# Mutating a minibinder against an Anaerolineae AAA+ ATPase

The target was an AAA+ ATPase domain-containing protein from an Anaerolineae bacterium, possibly a single domain of it.

Target sequence: MNNKPALFVICGDFETGKTRFSQRLALTMHELGWDVAGIVSPAVFQDDVKIAIDALDLRSGERCRLAELIQAGSKLEGPATKRWQFSRETLNWCNFLLRSAVPCDLLMIDELGPLEFERETGMVCGIESIDEGDYLAAVIVIRPNLLAHARRRWPHFEDIELAQTGSDETSTTCWAQKLVPLKT

The starting design was a minibinder of 65 residues: MTKEEQEGFDEYSELYKKARAAGRKVPLEELSLEALKFLLSMREKGYAKEYTLEDIRAEIKRKEQ

In silico complex, binder last:
């Protein structure tokens, strides 16, 4: 009998394959019959420069603008990091979706960052839903410099190391094999 | 968010979870005025597309009478 949800923390290279991995894992697990919920944050490029970040709801497939590069000019109203101007309205919607995500089989959040860990704002309902543990597994993606924050917040969940992007399909297959036994 | 906006957010999210578990959307008549106003603000920004602006506004007007 498994009474404890699994939490996996993935640190990845921000400039390669991370969003593709998250979307592929979500799709794979959904096709295996899992209730997959959460938010992933696809990048938007113009001339090979990342100019924006969208939020993609895994349950509905709806996609909306989450953040814009400050240097490219932004009229979004909301919190900002050094590089990114976030939309308060999109964050409010993301937080609704994240609070409503649990219970689920797989909770995926790609990516949590400085707004959440260092400023206690942004997608804070994602952190609350991770804390509640009403899932079989959660997979969250963060940058390596935030791993210490995650370990302090969730010392009782099973933390899982860096994922190196080599072949996205190979990494997804390994992760699906890791997750499937949790649903009996 | 104001206190009223937070109350609407909290109510709608709880009702949404129940409705989803039952395979349905939240009936507008079950929402308080605060929840309807939260929903309206999100719909005006292009979210919550399972409802129309017309239906949300009509229910708000009905509850304010």
């Amino acid at each position: 009998m498994n009474n404890k949800p699994a939490l996996f923390v993935i640190c990845g290279d921000f400039e390669t394959g991370k969003t593709r991995f998250s979307q592929r894992l979500a799709l794979t697990m959904h096709e295996l019959g899992w209730d997959v919920a959460g938010i992933v944050s696809p990048a938007v490029f113009q001339d090979d420069v990342k100019i924006a970040i969208d939020a993609l709801d895994l349950r509905s497939g709806e996609r909306c603008r989450l953040a814009e590069l400050i240097q490219a000019g932004s009229k979004l109203e909301g919190p900002a990091t050094k590089r990114w101007q976030f939309s308060r309205e999109t964050l409010n919607w993301c937080n609704f979706l994240l609070r409503s995500a649990v219970p689920c089989d797989l909770l995926m959040i790609d990516e949590l960052g400085p707004l959440e860990f260092e400023r206690e704002t942004g997608m804070v309902c994602g952190i609350e839903s991770i804390d509640e543990g009403d899932y079989l597994a959660a997979v969250i993606v963060i940058r390596p410099n935030l791993l210490a924050h995650a370990r302090r917040r969730w010392p009782h969940f099973e933390d899982i190391e860096l994922a190196q992007t080599g072949s996205d399909e190979t990494s997804t297959t390994c992760w699906a094999q890791k997750l499937v036994p949790l649903k009996t | 968010m104001t206190k009223e906006e937070q109350e609407g957010f909290d109510e709608y999210s709880e009702l949404y979870k129940k409705a989803r578990a039952a395979g349905r959307k939240v009936p507008l008549e079950e929402l308080s005025l605060e929840a309807l106003k939260f929903l309206l603000s999100m719909r005006e920004k292009g979210y919550a597309k399972e409802y129309t602006l017309e239906d949300i506004r009509a229910e708000i007007k009905r509850k304010e009478q």

All structures and binding outcomes here were computed, and none was measured.

The binder's first helix lay against a helical stretch of the target. Binder residues F9, Y12, S13 and Y16, joined by F38 from the second helix, surrounded target F96. Binder D10 formed a salt bridge with target R99, while K17 and R20 reached target S100, with R20 close to the like charge of target R59. At the other end, binder M42 touched target W93, K45 paired with target E89, and loop residue Y47 met target C64, T90 and W93.

Each candidate was built from the best design so far, called the reference, and compared with it. All mutations were in the binder.

## Candidate 1: Y12->E

The Y12->E candidate was scored against the reference, and its predicted binding was judged far worse. Y12, in the first helix, had rested against target F96. The mutant could not be placed reliably, so its contacts were unknown. A charged carboxylate was probably a poor substitute for an aromatic ring beside that nonpolar side chain.

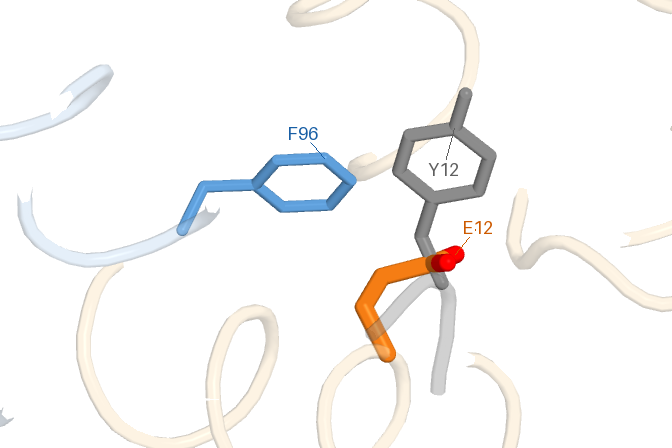
Y12->E beside target F96, with the old side chain gray, the new one orange and target residues blue. These views use one predicted model apiece and draw its polar contacts as dashes; the text goes by what most predictions agree on, which may be fewer bonds.

## Candidate 2: S13->R

S13->R was predicted to leave the binder far less able to bind the target. The small first-helix serine had fitted against target F96 and R99. No dependable arrangement emerged for the mutant, but arginine may have been too bulky there, and would have brought positive charge near R99.

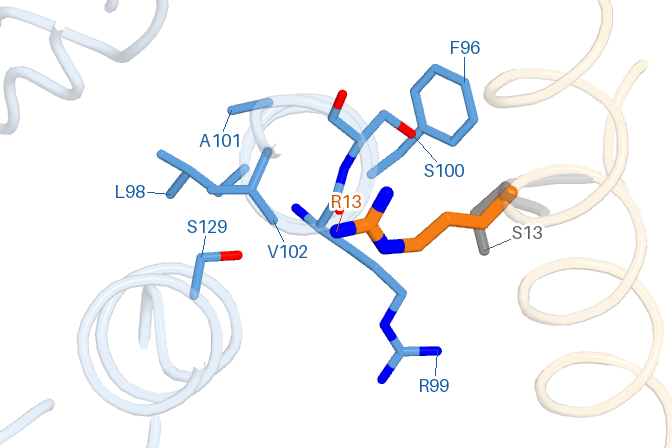
S13->R overlaid on the reference pose, near target F96, R99 and S100.

## Candidate 3: K17->R

With K17->R, the binder's modelled hold on the target loosened. K17, further along the first helix, had touched target S100. Arginine kept the charge but ended in a broader, flatter group. The resulting complex was too uncertain to show why that mattered.

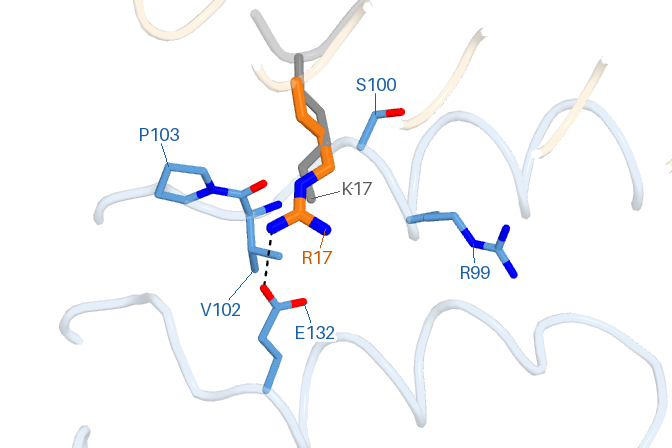
K17->R near target R99, S100 and V102.

## Candidate 4: S13->H

Against the reference, the predicted binding of S13->H was far worse. The mutation put a ring where serine had met target F96 and R99, and the binder's placement became uncertain. Histidine is usually neutral, so crowding offered a simpler common explanation for this and the arginine result than charge alone.

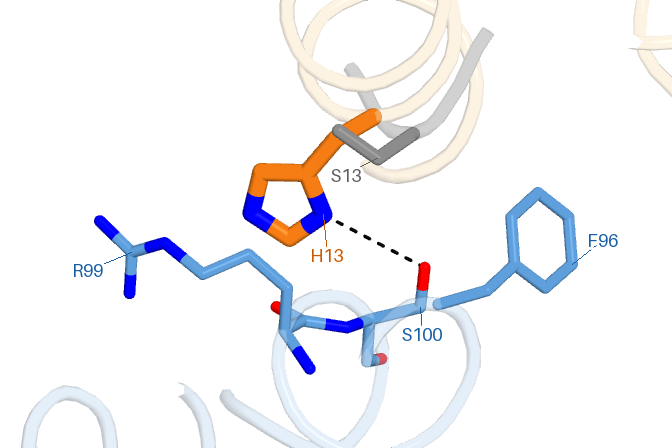
S13->H beside target F96, R99 and S100.

## Candidate 5: A48->R

The A48->R candidate was expected to bind the target less well. A48, in a binder loop, had only grazed target W93. There was no trustworthy model of the new contacts, though a long, charged side chain may have been hard to accommodate by that ring.

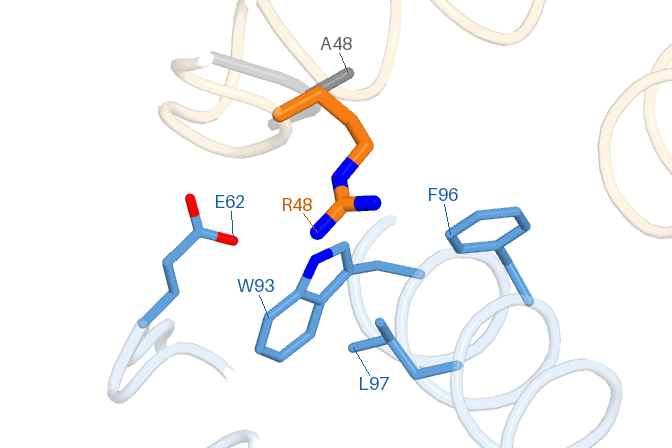
A48->R near target E62, W93 and F96.

## Candidate 6: Y12->F

With Y12->F, the predicted hold on the target tightened greatly. Both rings lay against target F96, so the contacts alone did not explain the gain. Removing the hydroxyl may have suited the nonpolar surroundings while preserving the aromatic contact. This candidate became the reference.

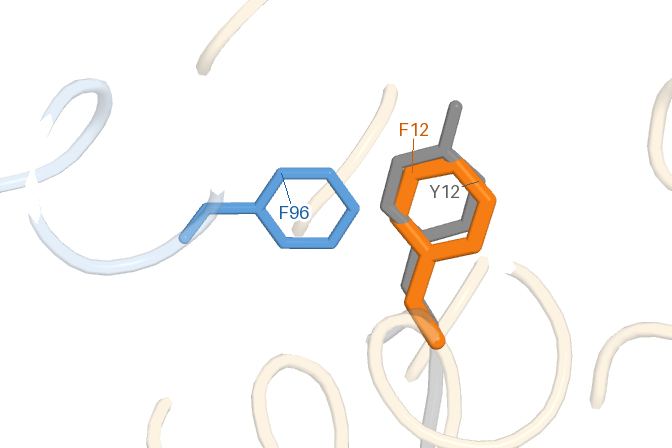
Y12->F beside target F96.

## Candidate 7: S13->V

When S13->V was compared with the reference, its computed binding came out better. Valine touched target F96 and R99, as serine had. Its compact, nonpolar side chain plausibly filled the space between the F96 ring and the hydrocarbon stem of R99 without crowding either. The reference now carried F12 and V13.

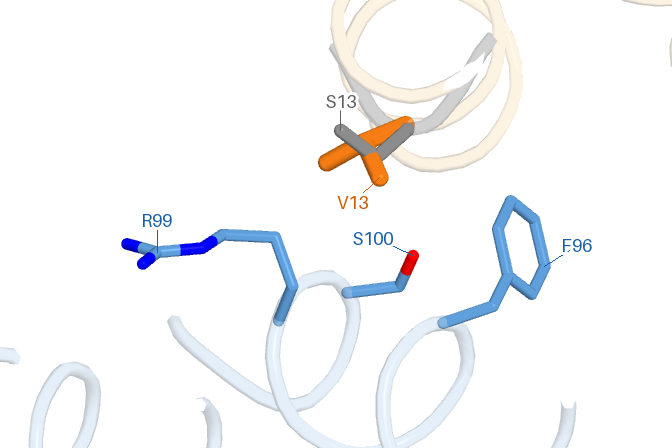
S13->V among target F96, R99 and S100.

## Candidate 8: K17->Q and R20->H

Together, K17->Q and R20->H were predicted to leave the binder far less able to bind. In the reference, K17 touched target S100 and hydrogen-bonded to the backbone of target V102. R20, also in the first helix, lay against target R59 and hydrogen-bonded to the S100 backbone.

The double mutant could not be positioned with confidence. Its shorter side chains may have fallen short of those backbone groups, outweighing any relief of repulsion from R59. Neither mutation could be blamed individually.

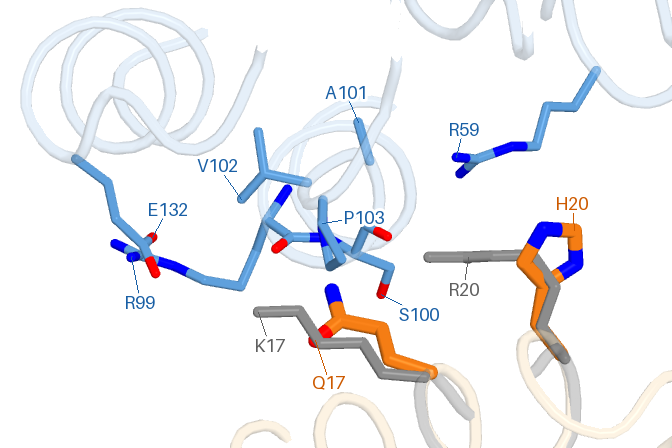
K17->Q and R20->H overlaid on the reference pose, near target R59, S100 and V102.

## Candidate 9: K45->L

With K45->L, the computed grip on the target weakened. Leucine at this second-helix position still touched target E89 but could not form lysine's salt bridge, the likely cost. Nearby, binder M42 lost contact with target N92, and Y47 no longer rested against target E89 and T90.

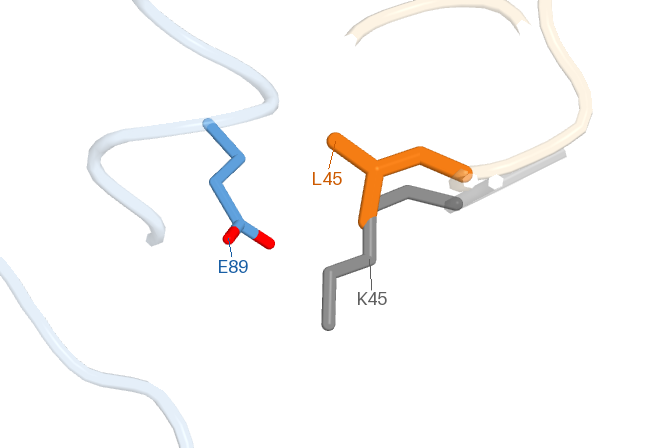
K45->L beside target E89.

## Candidate 10: Y16->S

The predicted binding of Y16->S was judged worse than that of the reference. The first-helix tyrosine had covered part of target F96 and S100, whereas serine only brushed them. Binder K17 also ended up near the like charge of target R99. Losing the ring's broad surface was probably the main penalty.

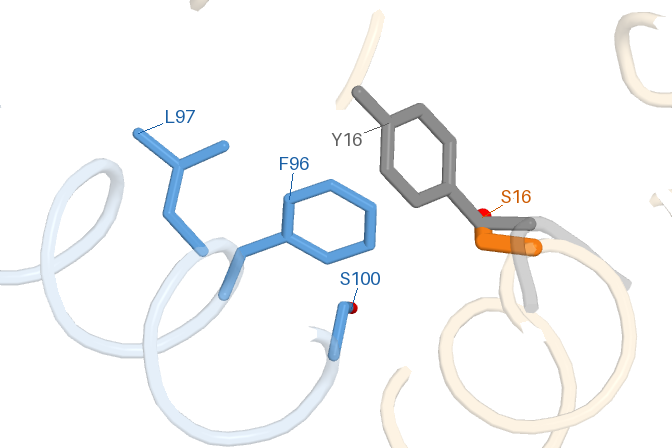
Y16->S near target F96, L97 and S100.

## Candidate 11: V13->T

V13->T was expected to leave the binder much less able to bind the target. Threonine kept valine's contact with target R99 but lost F96. Binder M42 also parted from target N92, and Y47 no longer leaned on target T90. Threonine resembles valine in shape, with a hydroxyl replacing a methyl, so position 13 appeared to favor nonpolar character as well as modest size.

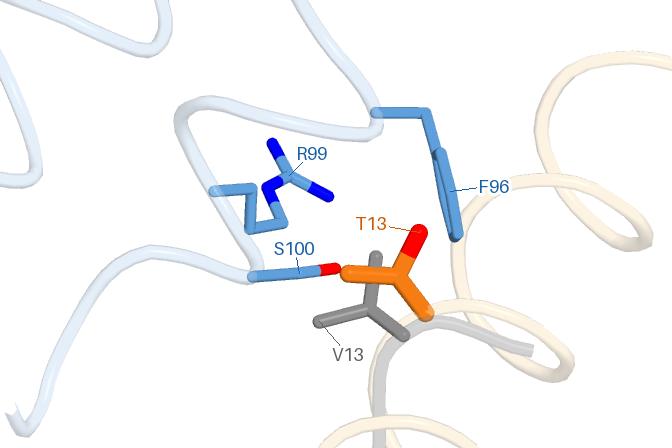
V13->T among target F96, R99 and S100.

## Candidate 12: A48->H

With A48->H, the modelled hold slackened. In this reference the loop alanine sat against target W93. Histidine met target F96 instead, and neighboring Y47 stopped resting on target T90. Together with the arginine result, this suggested that larger, more polar side chains disturbed the loop's fit.

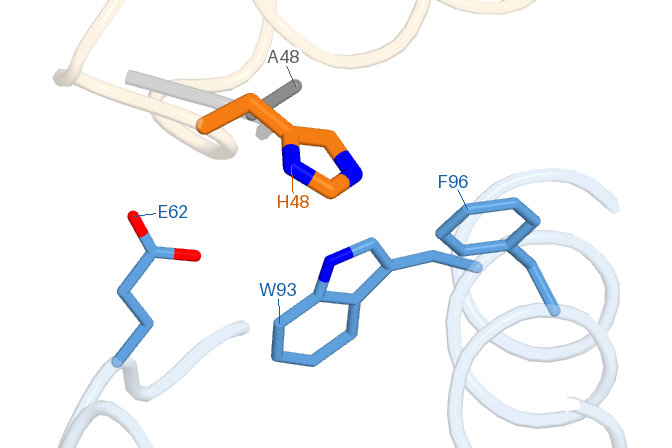
A48->H near target E62, W93 and F96.

## Candidate 13: F12->W

Set against the reference, F12->W had worse predicted binding. Tryptophan kept the contact with target F96 and also reached W93. However, binder F38 lost F96, M42 lost target N92, and Y47 stopped lying against target T90. The double ring seemed to gain its extra reach by unsettling other binder residues.

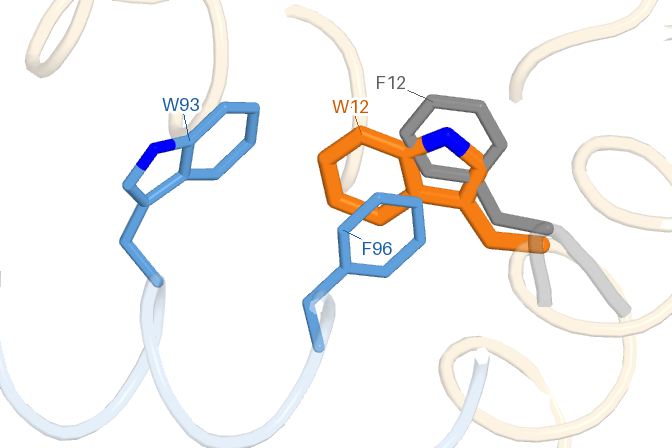
F12->W beside target W93 and F96.

## Candidate 14: M42->L

M42->L was predicted to reduce the binder's ability to bind. The second-helix methionine had stretched across target E89, N92 and W93, whereas leucine touched W93 and F96. Binder Y47 lost target E89, and A48 lost target W93. The shorter, branched leucine perhaps followed this surface less well than flexible methionine.

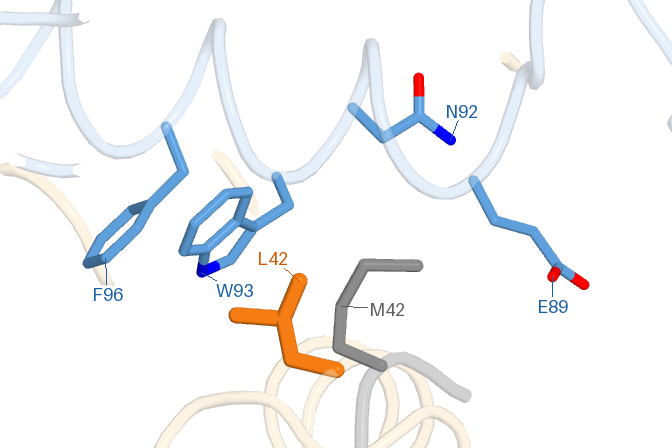
M42->L among target E89, N92, W93 and F96.

## Candidate 15: F12->Y and Y47->H

With F12->Y and Y47->H together, the predicted hold on the target tightened. Position 12 stayed against target F96. In the loop, Y47 had touched target C64, E89, T90 and W93, with a hydrogen bond to T90. H47 kept C64 and W93, reached E62 on a target strand, and hydrogen-bonded to both E62 and W93. Binder M42 shifted from target N92 and W93 to F96, and A48 left W93.

Histidine's ring can both donate and accept hydrogen bonds, which may have suited this site. Since phenylalanine had earlier outperformed tyrosine at position 12, H47 was the likelier source of the gain, but no candidate isolated it. Both mutations were kept.

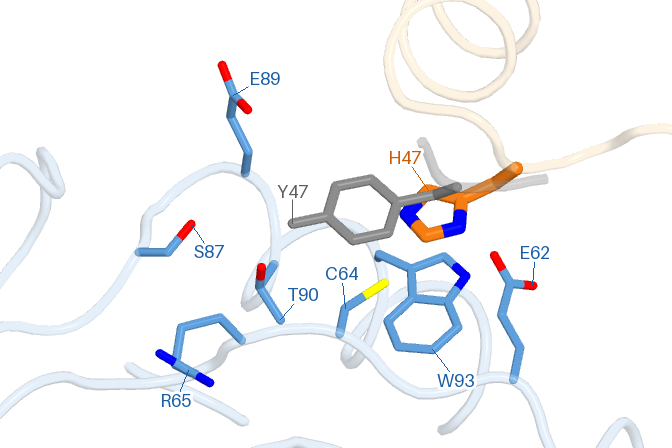
Y47->H near target E62, C64, T90 and W93.

## The resulting design

Candidate 15 was the best overall, with a confidently modelled interface and far better predicted binding than the start. Because position 12 had returned to tyrosine, it differed from the start only by S13->V and Y47->H.

Final sequence: MTKEEQEGFDEYVELYKKARAAGRKVPLEELSLEALKFLLSMREKGHAKEYTLEDIRAEIKRKEQ

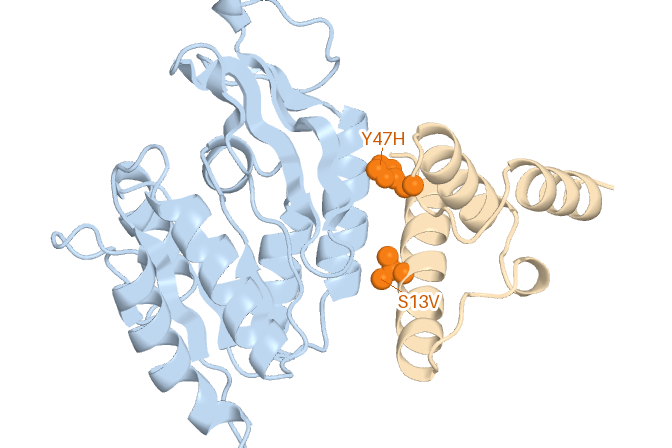
The final complex, with the target pale blue, the binder pale orange and the side chains that differ from the start as orange spheres.

## What this target wants from a binder

The predictions favored a close, largely nonpolar fit around target F96, supplied by binder positions 9, 12, 13, 16, 38 and 42. Position 12 preferred a single aromatic ring, position 13 compact valine, position 16 tyrosine over serine, and position 42 methionine over leucine. F9 and F38 were never varied.

Around that core, the models favored keeping K17 and R20 at the backbone of target V102 and S100, and K45 paired with target E89. The best design also placed H47 at target E62 and W93. Combining it with F12 remained untested.

The predictions argued against glutamate or tryptophan at position 12, bulky or polar side chains at 13, arginine at 17, an uncharged leucine at 45, and arginine or histidine in place of A48.